The target was a RING-type domain-containing protein from Paramecium.

Target sequence: MIQIVEDRSEGQQSEQFGIDEAISRRWDEVANQLRQEIQELQLQLWQYDVEKIFQKDHGVPKQYLQKLKKMKMGKSNRLCSICCNQFQKDELIIQLPCKHIYHKSCVEIWLQSSTKCPNCRSDVLEHLREQEK

Starting binder sequence: SNINLKRAEKAVRMIKKKKGKKFSKKDLEEIKDAINLAEASPKIREAMLKVADNDPELKKLLREAFKKFEKVPPENKGEFIKLIVKAIVIQNQ

In silico complex, binder last:
């Protein structure tokens, strides 16, 4: 019957079990905080890579966009590869120096954030600068 | 077939495939180009969302981004596209 008198022993065992559980929860909290800090550092490194890509490519300046060859579309079955729609007669289109054509509105949006032809990646800004001289 | 539609779809598939993995510089450029195409093309937006059907968090991110294209002033569109690419990178981790 000694083990029945061990109500304090069960209380101490329950208290020790509670302490072990509390230590485990604190370790989990520390581990989670460290994981968050590592994720934040990894995200900062990734944001740096993104910043470098966008730093290189600010698109075609507006003054050069105005120099692009503009024309009205004749009868055609061709598609604008940006919007995926067929050119309609008399629509305003732009022909890039590489000869690819697009709706004026489509390619002007694209060239706000890229200097390259959407199809062939030829550098539009570089060609326009060469034409000045 | 439309090369730019296929490029945009491939970019979304690559994002899904590289969950928890580092994007290369080329990967980031392909994501940027896809978002830039989506700004100009409702059809490309729709195709990208369809490829994202089995990735609810990516689909939600793209849908919210696409809703805002018309509200972003032209002078801020480059920064907006950059924010979308950063959000994709963050969500991918």
């Amino acid at each position: 019957m000694i083990q029945i008198v061990e109500d304090r022993s069960e209380g101490q065992q329950s208290e020790q079990f509670g302490i072990d559980e509390a230590i485990s929860r604190r370790w989990d909290e520390v581990a989670n905080q460290l994981r968050q800090e590592i994720q934040e550092l990894q995200l900062q490194l990734w944001q740096y890579d993104v910043e470098k890509i966008f730093q290189k490519d600010h698109g075609v300046p507006k003054q050069y966009l105005q120099k692009l060859k503009k024309m009205k579309m004749g009868k055609s079955n061709r598609l604008c590869s940006i919007c995926c729609n067929q050119f309609q007669k008399d629509e305003l289109i732009i022909q890039l120096p590489c000869k690819h054509i697009y709706h004026k509105s489509c390619v002007e949006i694209w060239l706000q954030s890229s200097t390259k032809c959407p199809n062939c990646r030829s550098d539009v800004l570089e060609h326009l600068r060469e034409q000045e001289k | 077939s439309n090369i730019n539609l296929k490029r945009a779809e491939k970019a979304v598939r690559m994002i899904k495939k590289k969950k928890g993995k580092k994007f290369s510089k080329k990967d980031l450029e392909e994501i940027k180009d896809a978002i830039n195409l989506a700004e100009a093309s409702p059809k490309i937006r729709e195709a990208m969302l369809k490829v994202a059907d089995n990735d609810p968090e990516l689909k939600k991110l793209l849908r919210e981004a696409f809703k805002k294209f018309e509200k972003v002033p032209p002078e801020n569109k480059g920064e907006f596209i950059k924010l979308i690419v950063k959000a994709i990178v963050i969500q991918n981790q």

All structures, and all verdicts on whether a mutation helped, harmed or spared binding, were computed rather than measured.

## Round 1: R7A/K86I

Binder Arg7, in helix 1, hydrogen-bonded to the backbone of target Pro118 and Asn119. Binder Lys86, in helix 5, lay against target Gln47 and Val50 and formed a salt bridge with Glu51. Replacing both caused a large predicted loss, and the starting design remained the incumbent. The variant could not be placed reliably on the target. Neither alanine nor isoleucine can make these polar bonds, although the damage could not be assigned to one position.

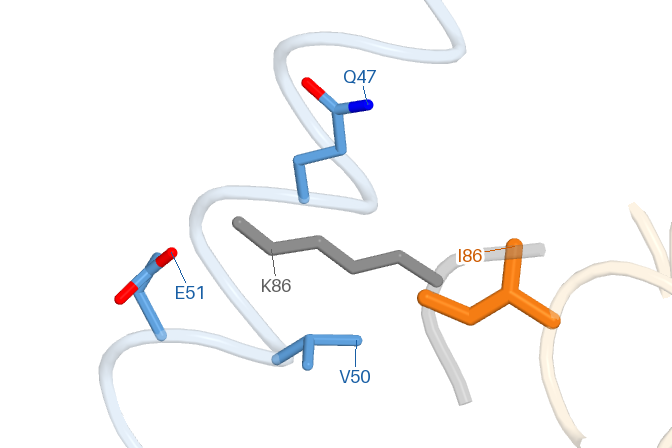
K86I beside target Gln47, Val50 and Glu51, with the old side chain gray, the new one orange and target residues blue. The close-ups each come from a single predicted structure, whose polar contacts are dashed; the description keeps to bonds found in a majority of the models.

## Round 2: N4P/F69M

Binder Asn4, early in helix 1, hydrogen-bonded to target Ser81 and Asn119 and touched Pro118. Binder Phe69, in helix 4, had no persistent target contact. The modelled interface improved, and this variant became the incumbent. Pro4 rested against the same target residues without hydrogen bonds, while Met69 stayed out of contact. Nonpolar packing may suit this site, but the methionine could also have contributed.

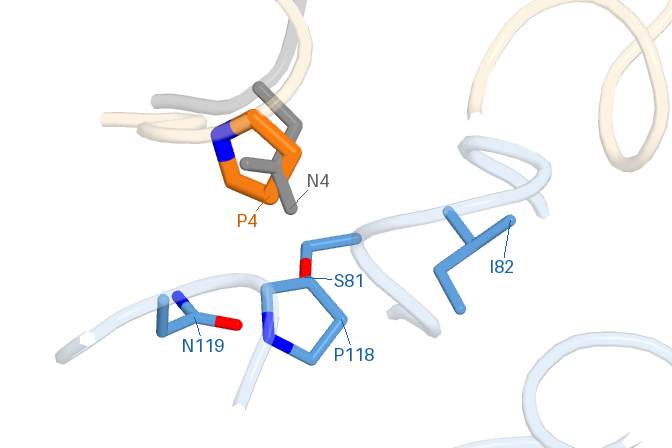
N4P beside target Ser81, Ile82, Pro118 and Asn119.

## Round 3: N2H/I3L

Binder Asn2, in the N-terminal loop, lay against target Ser81 and hydrogen-bonded to its backbone, while binder Ile3 grazed target Asn119. The pair was predicted to impair binding and was discarded. His2 and Leu3 only brushed target Asn119, and binder Arg7 lost its bond to that residue's backbone. Losing the hold on target Ser81 probably loosened this end of the binder.

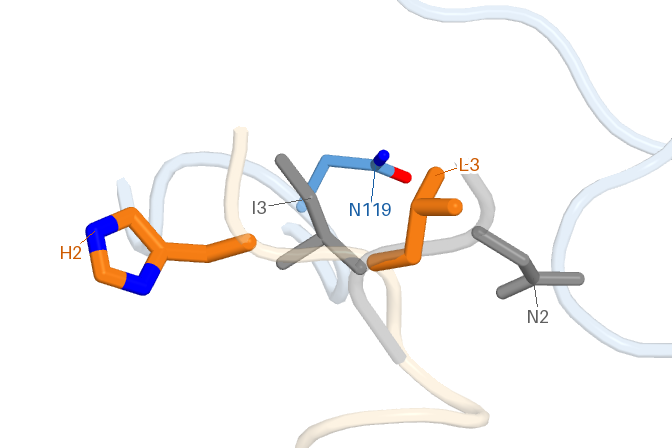
N2H/I3L near target Asn119.

## Round 4: N36D

Binder Asn36, in helix 2, sat against target Trp110 and hydrogen-bonded to its backbone. With aspartate there, the modelled interface deteriorated sharply, and the incumbent stood. No dependable binding arrangement emerged. Aspartate has almost the same shape but cannot donate a hydrogen bond, so it probably left a charge unsatisfied against the target backbone.

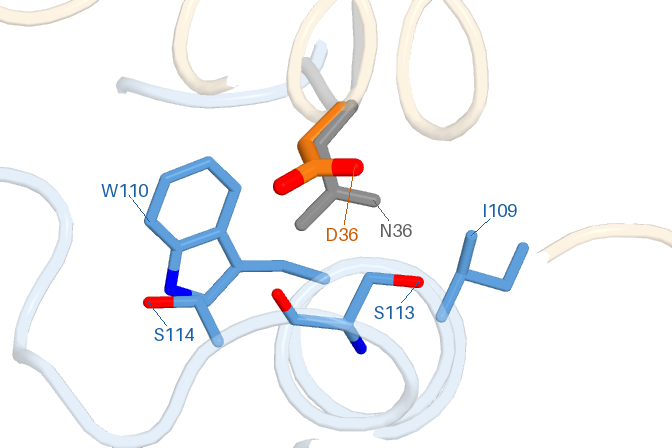
N36D beside target Ile109, Trp110, Ser113 and Ser114.

## Round 5: P4L

Binder Pro4 rested on target Ser81, Pro118 and Asn119. Leucine left predicted binding essentially unchanged, so proline was retained. Leu4 kept those contacts and also reached target Ile82. The site apparently accepted either nonpolar side chain, with no special need for the proline ring.

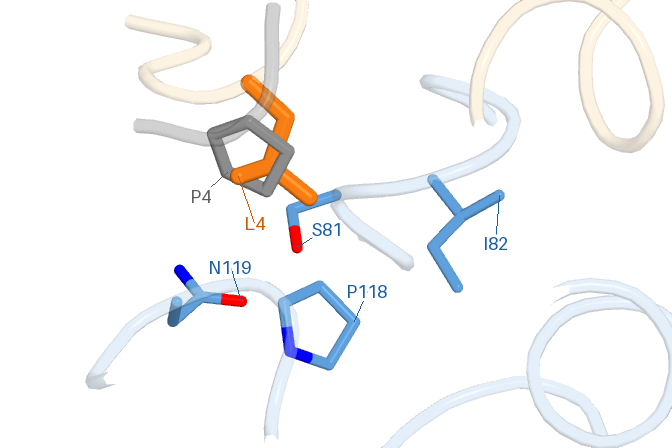
P4L beside target Ser81, Ile82, Pro118 and Asn119.

## Round 6: P4N/K32Q

This round restored asparagine in place of binder Pro4 and replaced binder Lys32, in helix 2. The lysine had touched target Phe54, formed a salt bridge with Asp57 and hydrogen-bonded to the Ser113 backbone. A predicted loss followed, and neither mutation was kept. The binder shifted, leaving Gln32 engaged only with target Ser113 and Asn4 only with the backbone of target Ser81. Both the missing salt bridge and the reduced packing at position 4 were plausible causes.

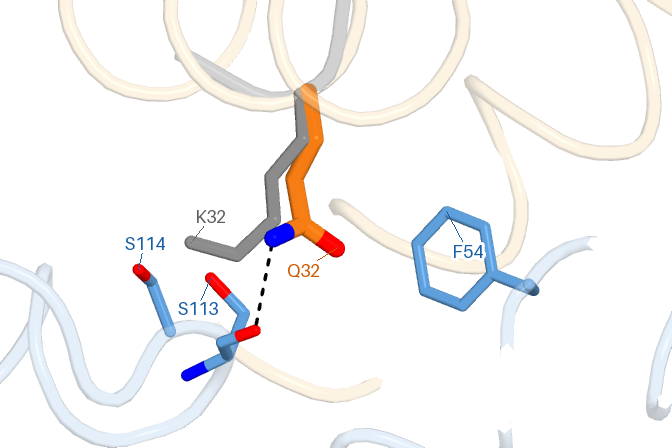
K32Q beside target Phe54, Ser113 and Ser114.

## Round 7: N2Q/I3V

Binder Asn2, bonded to the backbone of target Ser81, was lengthened, and binder Ile3, which skimmed target Asn119, was shortened. The modelled interface deteriorated, leaving the incumbent in place. Gln2 made only glancing contact with target Pro118 and Asn119, Val3 made no lasting contact, and binder Arg7 again lost its bond to target Asn119. As in round 3, the short reach of asparagine seemed important, though position 3 changed both times.

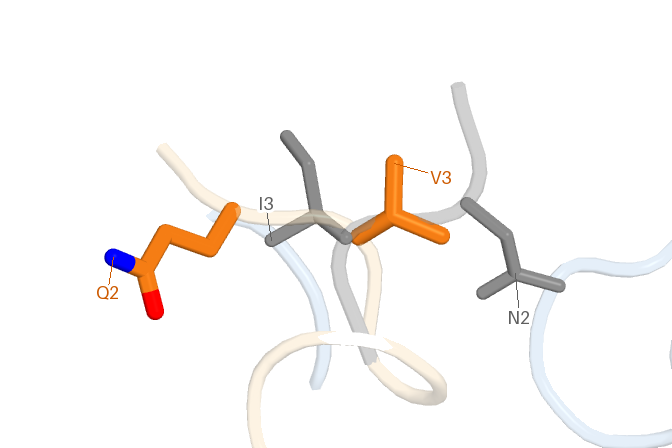
N2Q/I3V, with no target residue near enough to be drawn.

## Round 8: L28R/K43E

Binder Leu28, in helix 2, nestled against target Asp49, Val50 and Ile53. Binder Lys43, in helix 3, hydrogen-bonded to target Asn85 and the Cys84 backbone. Together the mutations were predicted to impair binding severely, and they were dropped. The model found no trustworthy placement for the binder. Arginine may have fitted the largely nonpolar patch poorly, and glutamate could not replace lysine as a hydrogen-bond donor; either might have sufficed.

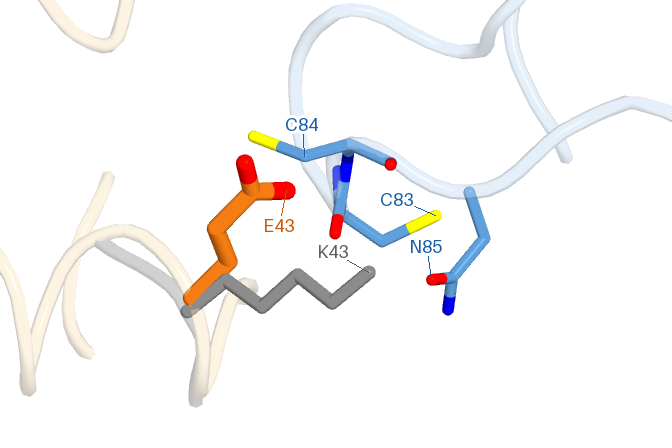
K43E beside target Cys83, Cys84 and Asn85.

## Round 9: I90V

Binder Ile90, late in helix 5, touched target Leu43. Valine made no appreciable difference to predicted binding and was not adopted. It still reached target Leu43, suggesting that the extra carbon of isoleucine added little.

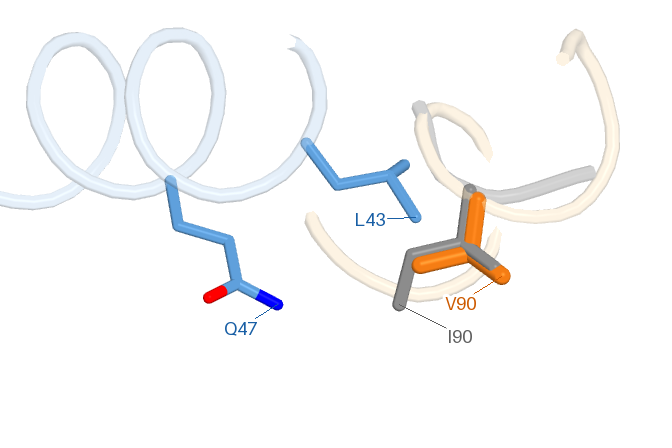
I90V beside target Leu43 and Gln47.

## Round 10: E9I/I90K

Binder Glu9, in helix 1, had no regular target contact, whereas binder Ile90 met target Leu43. The result was a predicted gain, and both mutations entered the incumbent. Neither Ile9 nor Lys90 held a consistent contact in this model, so contacts did not explain the gain. A hydrophobic residue at position 90 was apparently dispensable.

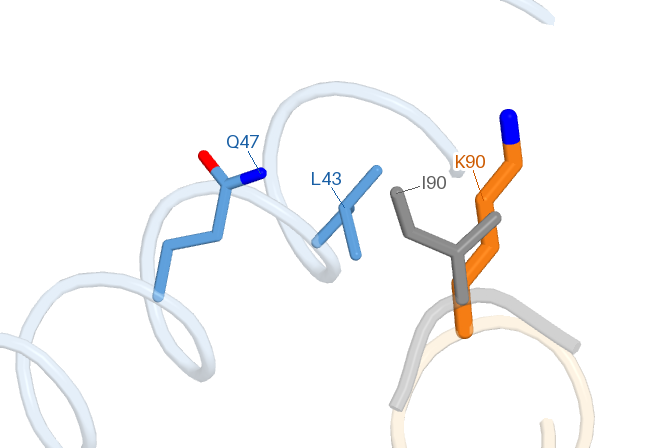
I90K near target Leu43 and Gln47.

## Round 11: L83K/Q91L

Binder Leu83 and Gln91, both in helix 5, made no sustained contact with the target. Their replacement was predicted to improve binding and was carried forward. The new side chains also stayed out of contact, but binder Lys22 gained a salt bridge with target Asp49, and binder Gln93 a hydrogen bond to the backbone of target Gln39. The pair may have subtly adjusted how the binder sat, although this also brought binder Lys25 near the like-charged target Lys56.

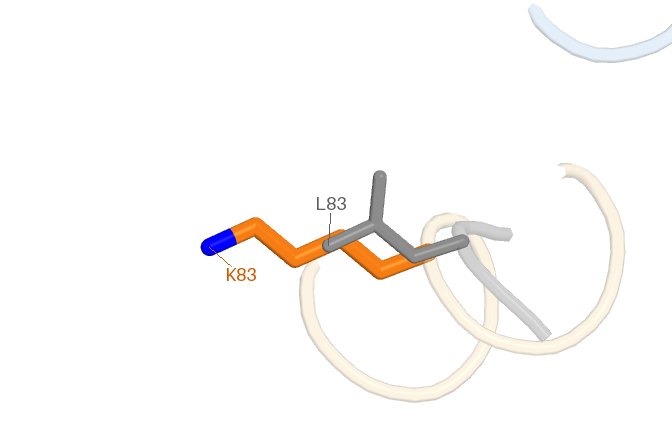
L83K, with no target residue within drawing range.

## Round 12: P4D

Aspartate replaced binder Pro4, which lay on target Ser81, Pro118 and Asn119. The predicted loss was large, and proline stayed. No credible complex was obtained. Since proline, leucine and the similarly sized asparagine had all been accommodated here, the negative charge was the likely problem.

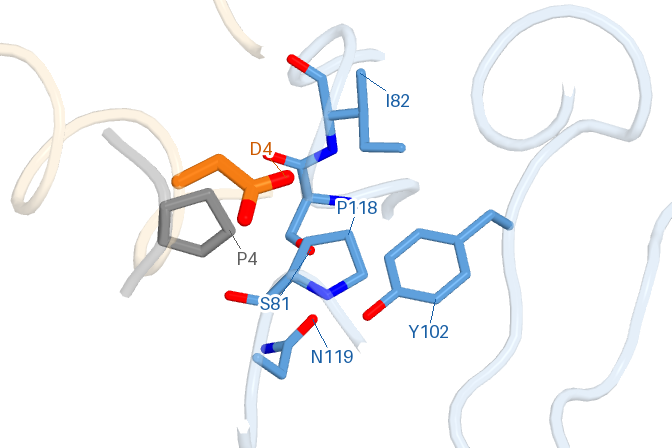
P4D beside target Ser81, Ile82, Tyr102, Pro118 and Asn119.

## Round 13: E39F

Binder Glu39, in helix 2, leaned on target Ile109. With phenylalanine the modelled interface improved, giving a new incumbent. The ring itself only grazed target Ile109, but binder Lys77 gained hydrogen bonds to that residue's backbone and to target Gln112. Binder Lys32 gained contact with target Ile53 and lost its bond to Ser113. The benefit was probably indirect, perhaps from removing an acid beside a nonpolar residue or repositioning binder Lys77.

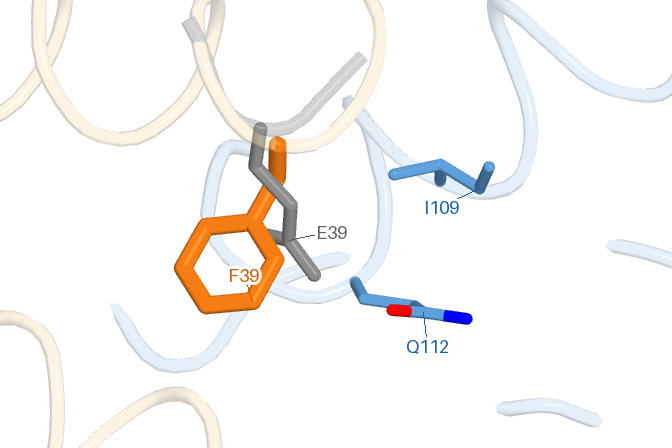
E39F beside target Ile109 and Gln112.

## Round 14: V89A

Binder Val89, in helix 5, lay against target Trp46. Predicted binding was about the same with alanine, and the incumbent kept valine. Ala89 still touched the tryptophan, so a small side chain seemed sufficient. The salt bridge between binder Lys22 and target Asp49 disappeared, while binder Lys32 regained its bond to target Ser113.

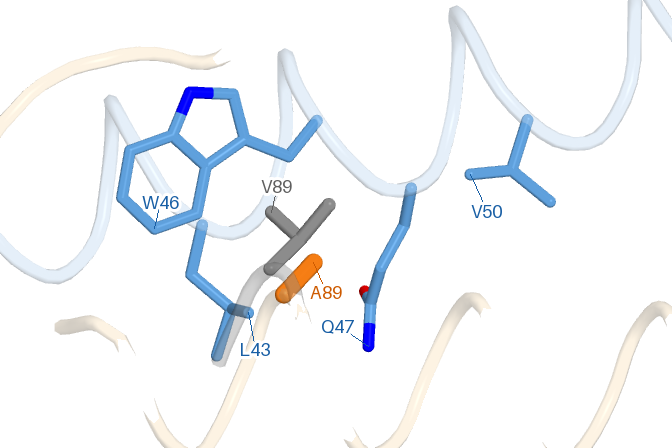
V89A beside target Leu43, Trp46, Gln47 and Val50.

## Round 15: F39L/K86Y

Binder Phe39 lightly touched target Ile109, and binder Lys86 spanned target Gln47, Val50 and Glu51, pairing with the glutamate's charge. This combination was predicted to impair binding and was set aside. Leu39 still brushed target Ile109, but binder Lys77 lost its backbone bond there. Tyr86 retained contact with target Gln47 and Val50 but offered Glu51 only a neutral hydrogen bond. Losing the salt bridge may have mattered, as in round 1, though neither round isolated it.

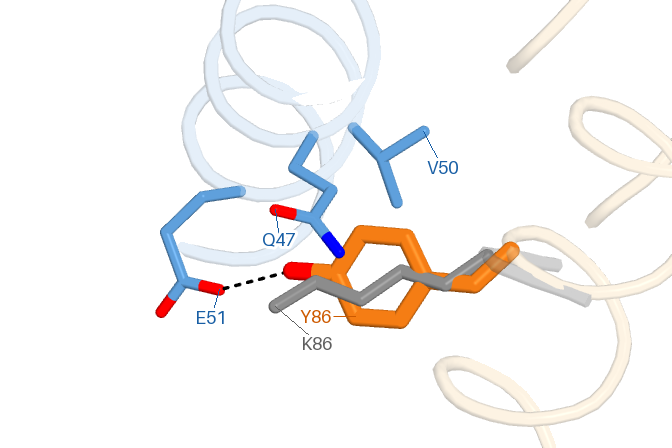
K86Y beside target Gln47, Val50 and Glu51.

## Round 16: K77Q

Binder Lys77, in helix 5, hydrogen-bonded to target Gln112 and the Ile109 backbone. The modelled interface held level with glutamine, which was not taken up. Gln77 preserved the backbone bond and still touched target Gln112, without bonding to it. A neutral donor therefore appeared adequate.

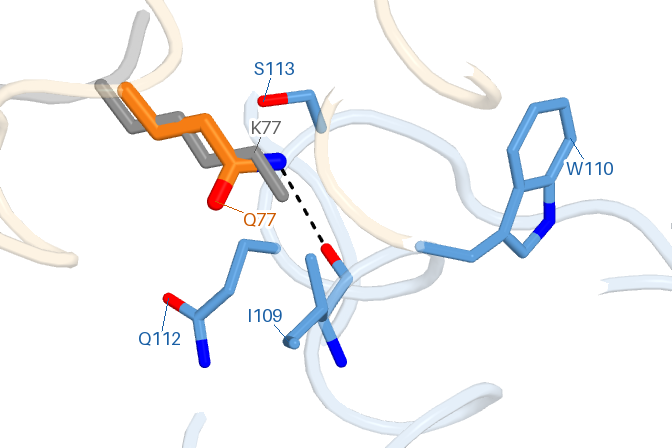
K77Q beside target Ile109, Trp110, Gln112 and Ser113.

## What the predictions favored

The best design was the round 13 incumbent, carrying N4P/E9I/E39F/F69M/L83K/I90K/Q91L, with a large predicted gain over the start and a confidently modelled interface.

Final binder sequence: SNIPLKRAIKAVRMIKKKKGKKFSKKDLEEIKDAINLAFASPKIREAMLKVADNDPELKKLLREAFKKMEKVPPENKGEFIKKIVKAIVKLNQ

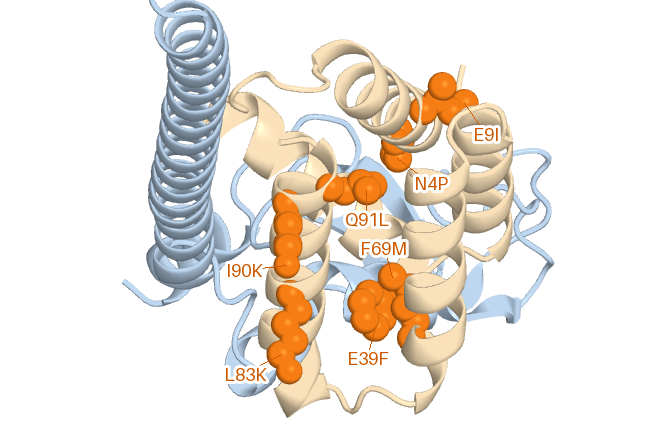
The final complex, with the target pale blue, the binder pale orange and side chains that differ from the start shown as orange spheres.

Along the target helix bearing Trp46, Val50, Ile53 and Phe54, the predictions favored nonpolar cover from binder Leu28, Ile81, Val85 and Val89, of which only Leu28 and Val89 were varied. Around that patch, they favored keeping binder Lys32 opposite target Asp57 and binder Lys86 opposite target Glu51, though both were changed only in pairs. Binder position 89 tolerated alanine, and position 90 tolerated valine or lysine, which touched target Leu43 in the final model.

Around target Ile109 and Trp110, the models preferred asparagine at binder position 36 and phenylalanine over glutamate at 39, and accepted either lysine or glutamine as the donor at 77. Binder Glu30 and Asp33 paired with target Arg121 but were never tested. On the target loops bearing Ser81 to Asn85, Pro118 and Asn119, they favored proline or leucine at binder position 4 and, on the evidence of paired mutations, retaining the donors Asn2, Arg7 and Lys43.

The clearest things to avoid were aspartate at binder positions 4 and 36, each of which alone caused a large predicted loss. Paired mutations also argued against larger residues at position 2, arginine at 28 and glutamate at 43.